# Shaping a Minibinder Against a GNAT Family Acetyltransferase

The target is a GNAT family acetyltransferase from Bacillales, or possibly one domain of it. The binding site comprises its C-terminal helix, the acidic tail beyond it and neighboring loops.

Target sequence: MKKVKLVAHKEEFCEEIFRLSSMPAIKDALGLPDGTLDDTIHFSRLVREEEKAGTRIARVILNEHNQLVGLTDLMFIDHAKRSCHIGTWIGQEYWGQGFNEASKVEILKIAFEDLGLSRVFAGARTVNIRSQKAQEKLPFISLHVEGEFPEEHQALENKEKQPCVLHVFRKEDFQAYLASIDIQEE

Starting binder, 92 residues: MEVELVLDSDLVDAAHRFLKTQRGVGAEQKGNVIVVSGTTKELRKLLRKARRVYEVFKEDPEENPEFVEALESIIEQLEEFLEEVEEEEKKR

Folding the sequences together gives this model.
């Protein structure tokens, strides 16, 4: 598996976050207008405040050379339901290198092991074929759970203001997957 | 080759979710039967992985009781199938 490190947001990361998120493919996927570095600094401060409030875990993804390759977040953390939503983006120049799976594995450890959640929802706008294909490659994901989790599906569509597919990572599926890949290291 | 795993209705969904995470084999659910496809080598590897996962989950069986039981069923049926395959290979 690709090696990544998840680190908390710091102002020093904002220039590279801005550079990567301003690329047309990323900007369009996130629904971002043209902006400035100050907009990115404001976003970074906002997610840090949401993390202090306990509703978000926000992380910068670094590769083994300490280069920033993207962001990954747990959002809408609901301790009563033991669930949240996950969002990840990888800078276009880093696509196809395994960073999406590697970063999701690391942040799901936070969700399932540190926070004690049981379910993490993932989704994509139905028009976003690339994101859907990236999610479909994840071996520990359950695809198309809209019928099973209609409230979570509606919440995602309200947030995205567009039709979405909804998927889920279950704690037991993730833990079974991790246990199964340890055999290859032995 | 293909092996049909027959599972109780309360176990089959958890079994199918596990088997789908296992790269190198196919797993298609048809009601209470999961058809697992792969080479003999891939199925033997699947059995070793299922045993490893079972050892982890059996330490706290009350947290995931259906999944523990599903793993026991998968392991037992794969063992039986692979013993039959080994017996046929010896006849050749």
């Amino acid at each position: 598996m690709k090696k990544v490190k998840l680190v908390a947001h710091k102002e020093e990361f904002c220039e590279e976050i801005f550079r990567l998120s301003s690329m047309p493919a990323i900007k369009d996927a996130l629904g971002l207008p043209d902006g400035t570095l100050d907009d990115t600094i404001h976003f970074s401060r906002l997610v840090r405040e949401e993390e202090k409030a306990g509703t978000r875990i926000a992380r910068v993804i670094l590769n083994e050379h300490n280069q920033l390759v993207g962001l990954t977040d747990l959002m809408f953390i609901d301790h009563a339901k033991r669930s949240c939503h996950i969002g990840t983006w990888i800078g276009q120049e880093y696509w196809g290198q395994g960073f999406n799976e590697a970063s999701k594995v690391e942040i799901l450890k936070i969700a399932f092991e540190d926070l004690g959640l049981s379910r993490v929802f993932a989704g994509a706008r139905t028009v976003n074929i690339r994101s859907q294909k990236a999610q479909e490659k994840l071996p520990f994901i359950s695809l198309h759970v809209e019928g099973e989790f209609p409230e979570e599906h509606q919440a995602l569509e309200n947030k995205e203001k567009q039709p979405c597919v909804l998927h889920v990572f279950r704690k037991e599926d993730f833990q079974a997957y991790l246990a199964s890949i340890d055999i290859q290291e032995e | 080759m293909e092996v049909e795993l027959v599972l109780d209705s309360d176990l089959v969904d958890a079994a199918h979710r596990f088997l789908k995470t296992q790269r190198g084999v196919g797993a298609e659910q048809k009601g209470n039967v999961i058809v697992v496809s792969g080479t003999t080598k891939e199925l033997r590897k699947l059995l070793r992985k299922a045993r490893r996962v079972y050892e982890v989950f059996k330490e706290d069986p009350e947290e995931n009781p259906e999944f523990v039981e599903a793993l026991e069923s998968i392991i037992e049926q794969l063992e039986e199938f692979l013993e039959e395959v080994e017996e046929e290979e010896k006849k050749r």

All structures and binding effects described here are computed, not measured.

At the outset, R17 on the binder's first helix forms salt bridges with target E172 and D173, and binder T21 rests on target P139. Along the binder's second helix, K49 and R52 lie against target I183, V53 meets target A176, A179 and S180, and F57 covers target E172, Q175 and A176. Each mutant is made from the best design so far, called the incumbent, and compared with it.

## 1. Positions 17, 23 and 53

Grafting R to Q at position 17, R to W at position 23 and V to I at position 53 onto the starting binder loosens its predicted grip. Q17 lacks the charge that pairs with target E172 and D173, W23 cannot keep a binder loop's salt bridge to target E101, and I53 adds bulk against the target helix. The mutant has no reliable placement, and the mutations' effects cannot be separated.

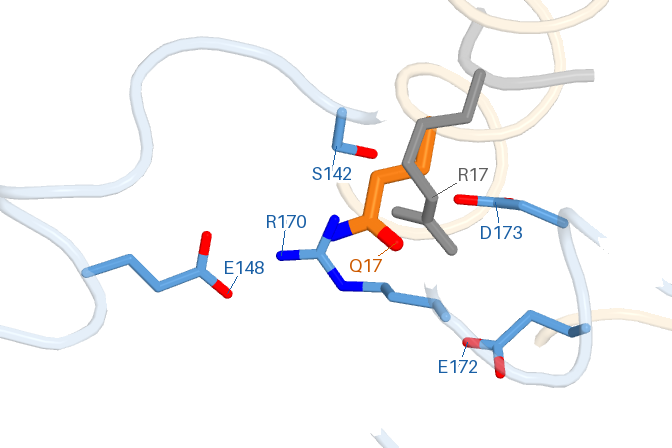
R to Q at position 17 near target R170, E172 and D173, with the old side chain gray, the new one orange and target residues blue. Only one of the repeated predictions is pictured each time, with dashes for its possible hydrogen bonds; the description keeps to bonds found in a majority of the models.

## 2. Position 30

Swap K to S at position 30, and the mutant is predicted to bind much like the incumbent. Neither side chain, on the binder's second strand, makes lasting contact with the target. K30 stays.

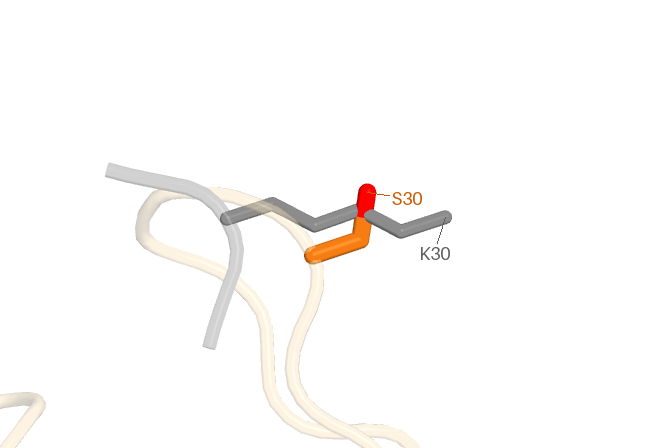
K to S at position 30, with no target residue near enough to draw.

## 3. Position 17

The complex bearing R to K at position 17 is predicted to be looser than the incumbent's, and its geometry is uncertain. Lysine preserves the positive charge, so charge alone seems insufficient. Arginine's longer reach and broad guanidinium group probably engage target E172 and D173 better, despite the like charge of nearby target R170.

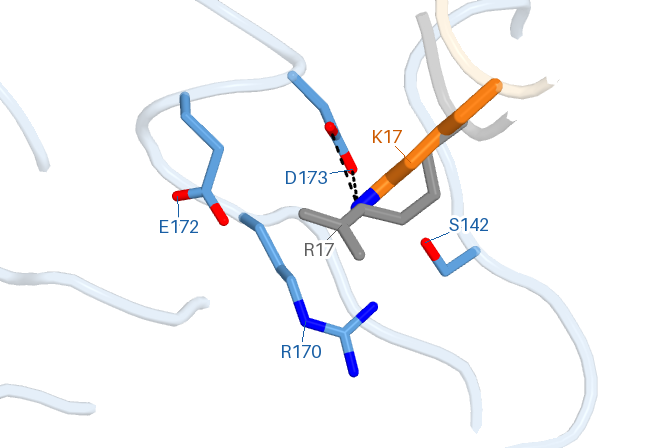
R to K at position 17 beside target S142, R170, E172 and D173.

## 4. Position 18

After F to Y at position 18, predicted binding deteriorates. F18, on the binder's first helix, only grazes target A176, and the tyrosine mutant finds no dependable pose. So faint a contact explains little, though the added hydroxyl may be hard to accommodate.

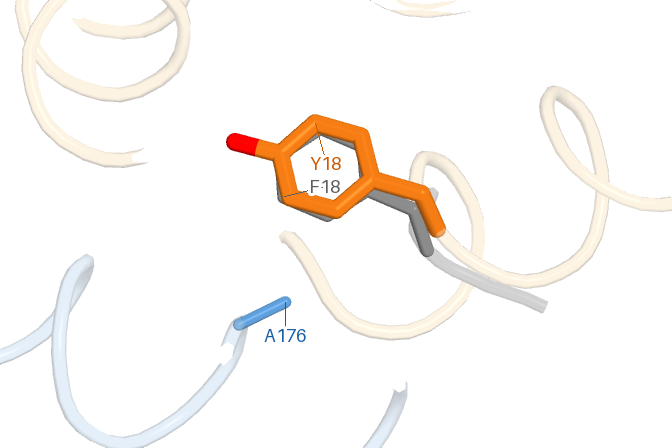
F to Y at position 18 beside target A176.

## 5. Position 18

Carrying F to M at position 18, the binder is expected to attach more firmly. Methionine gives up the ring's marginal contact with target A176, and the gains appear elsewhere. Binder T21 settles against target D173 and Y177, and binder R23 hydrogen-bonds to the backbone of target K137, although binder V53 leaves target A179 and S180. A flexible side chain may let the first helix seat better than either aromatic ring does. This mutant becomes the incumbent.

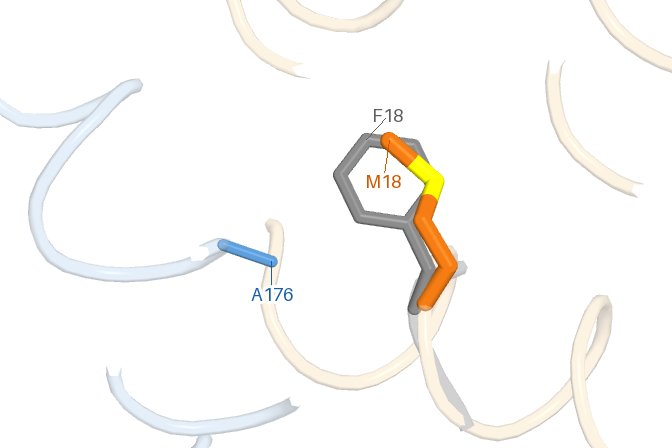
F to M at position 18 beside target A176.

## 6. Positions 23, 45 and 57

Grafting R to A at position 23, K to R at position 45 and F to A at position 57 onto the incumbent greatly loosens its modelled grip. No convincing pose remains. A23 cannot reproduce arginine's bonds to target E101 and K137, and A57 lacks the ring that covers the target helix. R45 retains the charge with which lysine pairs with target E185. The truncations seem the likelier causes, but neither is isolated.

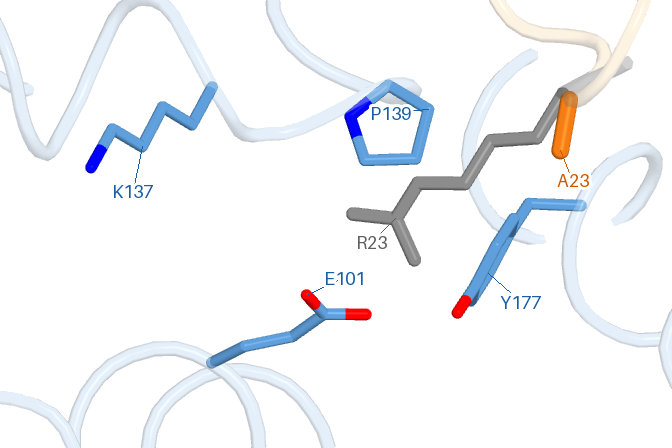
R to A at position 23, overlaid on the incumbent's pose, near target E101, K137, P139 and Y177.

## 7. Positions 17, 48 and 53

Swap R to L at position 17, R to V at position 48 and V to A at position 53, and predicted binding ends up far weaker. The charges that link binder R17 to target E172 and D173, and binder R48 to target E186, are gone, while A53 offers less surface to target A176. Any of these losses could contribute, and the mutant cannot be placed with confidence.

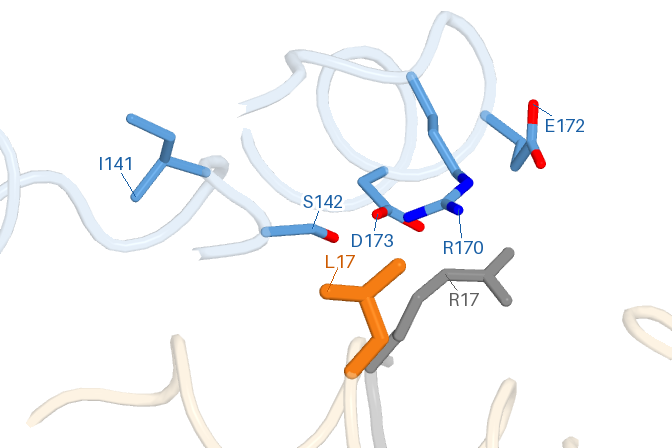
R to L at position 17, overlaid on the incumbent's pose, near target I141, R170, E172 and D173.

## 8. Positions 17, 20 and 56

With R to Q at position 17, K to E at position 20 and V to H at position 56, the complex is predicted to be far looser. Its arrangement is unresolved. In the incumbent, K20 only brushes target P139, and V56 target A179. Removing R17's salt bridges and reversing a charge one turn away plausibly makes the first helix a poor partner for target E172 and D173, although the histidine may also matter.

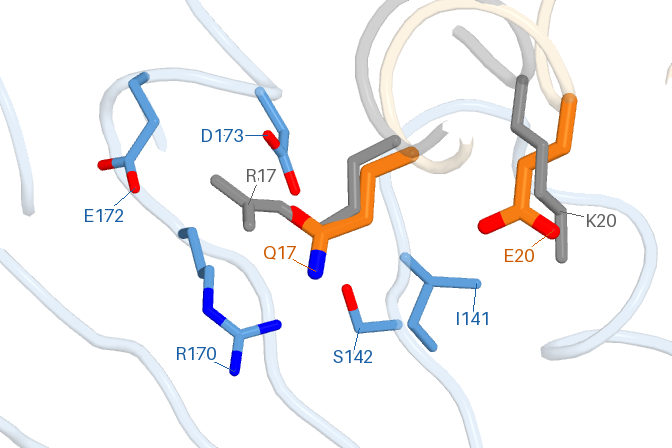
R to Q at position 17 and K to E at position 20, overlaid on the incumbent's pose, near target I141, E172 and D173.

## 9. Position 57

After F to L at position 57, computed binding deteriorates sharply. Phenylalanine spreads across target E172, Q175 and A176, whereas the leucine mutant has no well-defined pose. Both residues are hydrophobic, which suggests that the ring's broad, flat face is what counts.

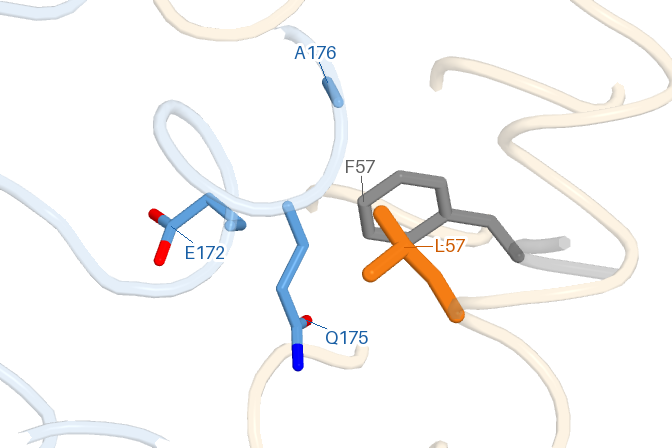
F to L at position 57 against target E172, Q175 and A176.

## 10. Position 48

Carrying R to H at position 48, the binder is expected to attach about as firmly as before. This second-helix position trades a salt bridge to target E186 for a glancing contact with target I183, which binder K45 no longer touches. The bridge, at the target's very end, apparently contributes little. The incumbent keeps R48.

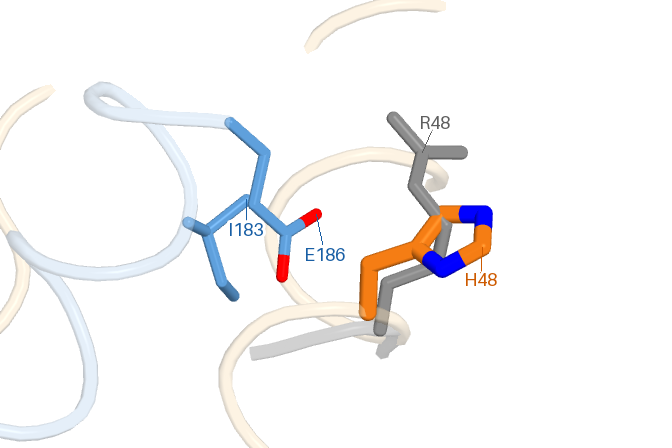
R to H at position 48 near target I183 and E186.

## 11. Position 17

Grafting R to L at position 17 alone onto the incumbent greatly loosens its predicted grip. Leucine cannot form salt bridges with target E172 and D173, and no trustworthy pose emerges. A nonpolar group probably leaves those carboxylates without a compensating partner.

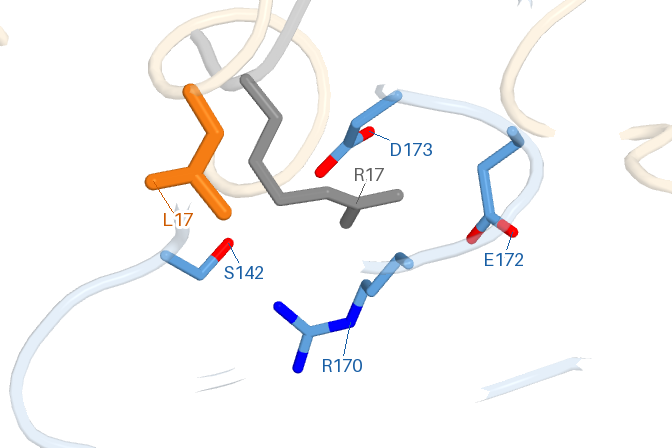
R to L at position 17, overlaid on the incumbent's pose, near target S142, R170, E172 and D173.

## 12. Position 52

Swap R to I at position 52, and the design ends up a far stronger binder in the prediction. Both side chains lie against target A179 and I183, but isoleucine likely suits this nonpolar patch better, being compact, less flexible and uncharged. Binder K45 also gains a hydrogen bond to the backbone of target I183. I52 joins M18 in the incumbent.

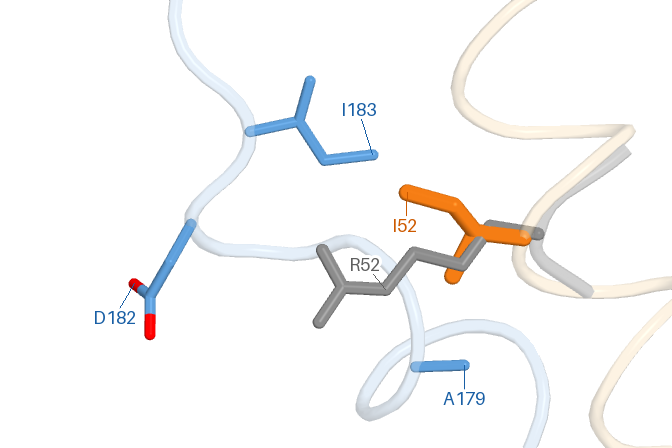
R to I at position 52 beside target A179, D182 and I183.

## 13. Positions 20, 23 and 67

The complex bearing K to R at position 20, R to S at position 23 and F to Y at position 67 is predicted to be tighter. Where binder K20 skims target P139 and I141, R20 hydrogen-bonds to the I141 backbone. On the binder's third helix, Y67 keeps phenylalanine's contact with target E172, reaches target A176 and hydrogen-bonds to target D173. Binder S23 gives up contacts with target E101, K137 and P139.

The new hydrogen bonds may outweigh that loss, but no single mutation can take the credit. All three are carried forward.

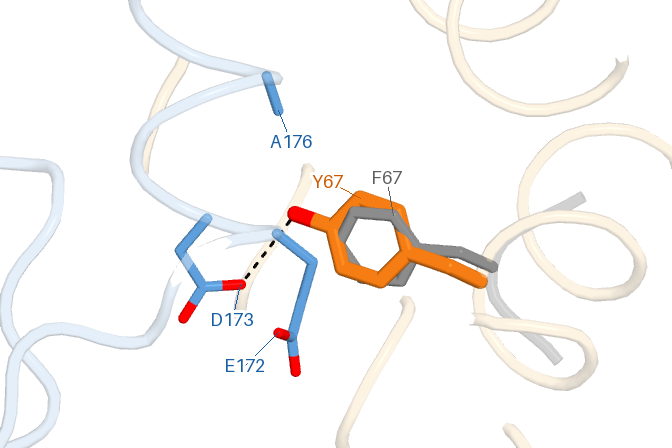
F to Y at position 67 beside target E172, D173 and A176.

## 14. Position 53

After V to A at position 53, modelled binding deteriorates severely. Valine rests on target A176, while the alanine mutant lacks a reliable placement. With only a methyl group on the target's side, the binder probably has to supply the bulk that closes the gap.

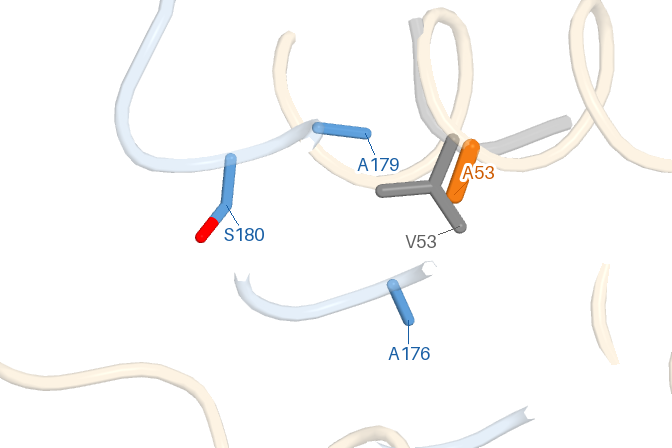
V to A at position 53 facing target A176, A179 and S180.

## 15. Position 18

Carrying M to F at position 18, a return to the starting residue, the binder is expected to attach less firmly. The ring contacts target A176 more fully than methionine does, but binder Q22 loses its hydrogen bond to that residue's backbone. Closer local contact seems to come at the expense of the surrounding fit. M18 stays.

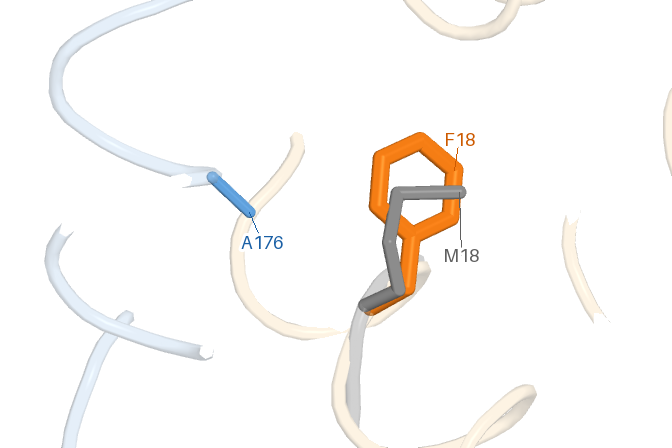
M to F at position 18 beside target A176.

## 16. Position 57

Grafting F to L at position 57 onto the present incumbent loosens its predicted grip. Leucine keeps contact with target Q175 but loses E172 and A176. New contacts, from binder K45, N64 and Y67 to target E185, E172 and D173 respectively, do not appear to compensate. The penalty is milder than in mutant 9, perhaps because the intervening mutations help hold the binder in place. F57 stays.

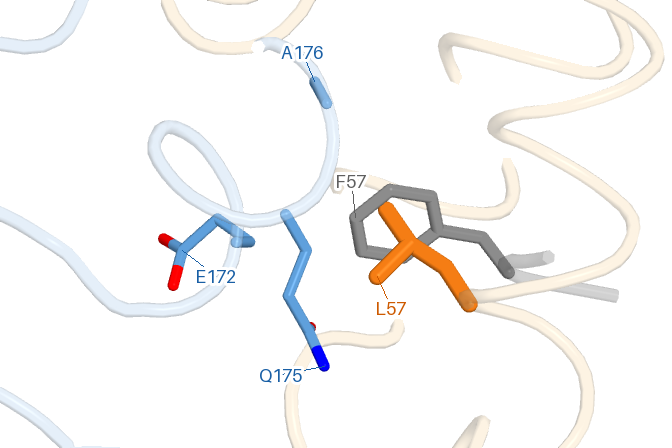
F to L at position 57 beside target E172, Q175 and A176.

## The resulting design

Mutant 13 is the best design overall and is predicted to bind far better than the start. It differs from the starting binder in having M18, R20, S23, I52 and Y67.

Final sequence: MEVELVLDSDLVDAAHRMLRTQSGVGAEQKGNVIVVSGTTKELRKLLRKARIVYEVFKEDPEENPEYVEALESIIEQLEEFLEEVEEEEKKR

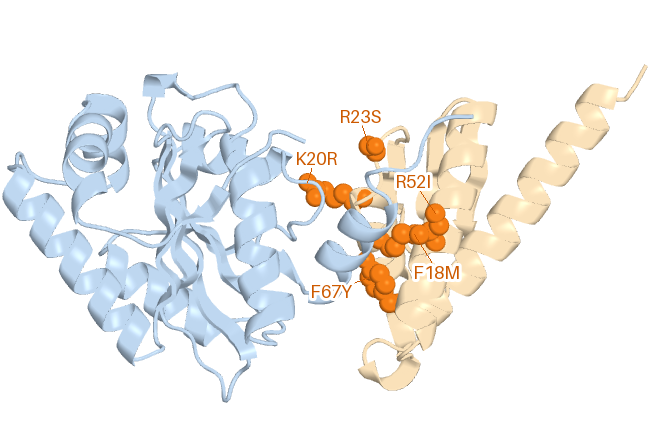
The whole final complex, with the target pale blue, the binder pale orange and side chains that differ from the start as orange spheres.

## What this target wants from a binder

The predictions favor arginine at binder position 17, facing target E172 and D173, together with a nonpolar ridge along the second helix: isoleucine at 52 against target A179 and I183, valine at 53 against target A176, and phenylalanine at 57 across target E172, Q175 and A176. At position 18 they prefer flexible methionine. R20, S23 and Y67 are favored as a set, in which the arginine and tyrosine supply hydrogen bonds. Positions 30 and 48 tolerate the single substitutions tried.

The same predictions argue against lysine or leucine at 17, phenylalanine or tyrosine at 18, arginine at 52, and smaller side chains at 53 or 57. At this site, shape appears to matter even when charge or hydrophobic character is preserved.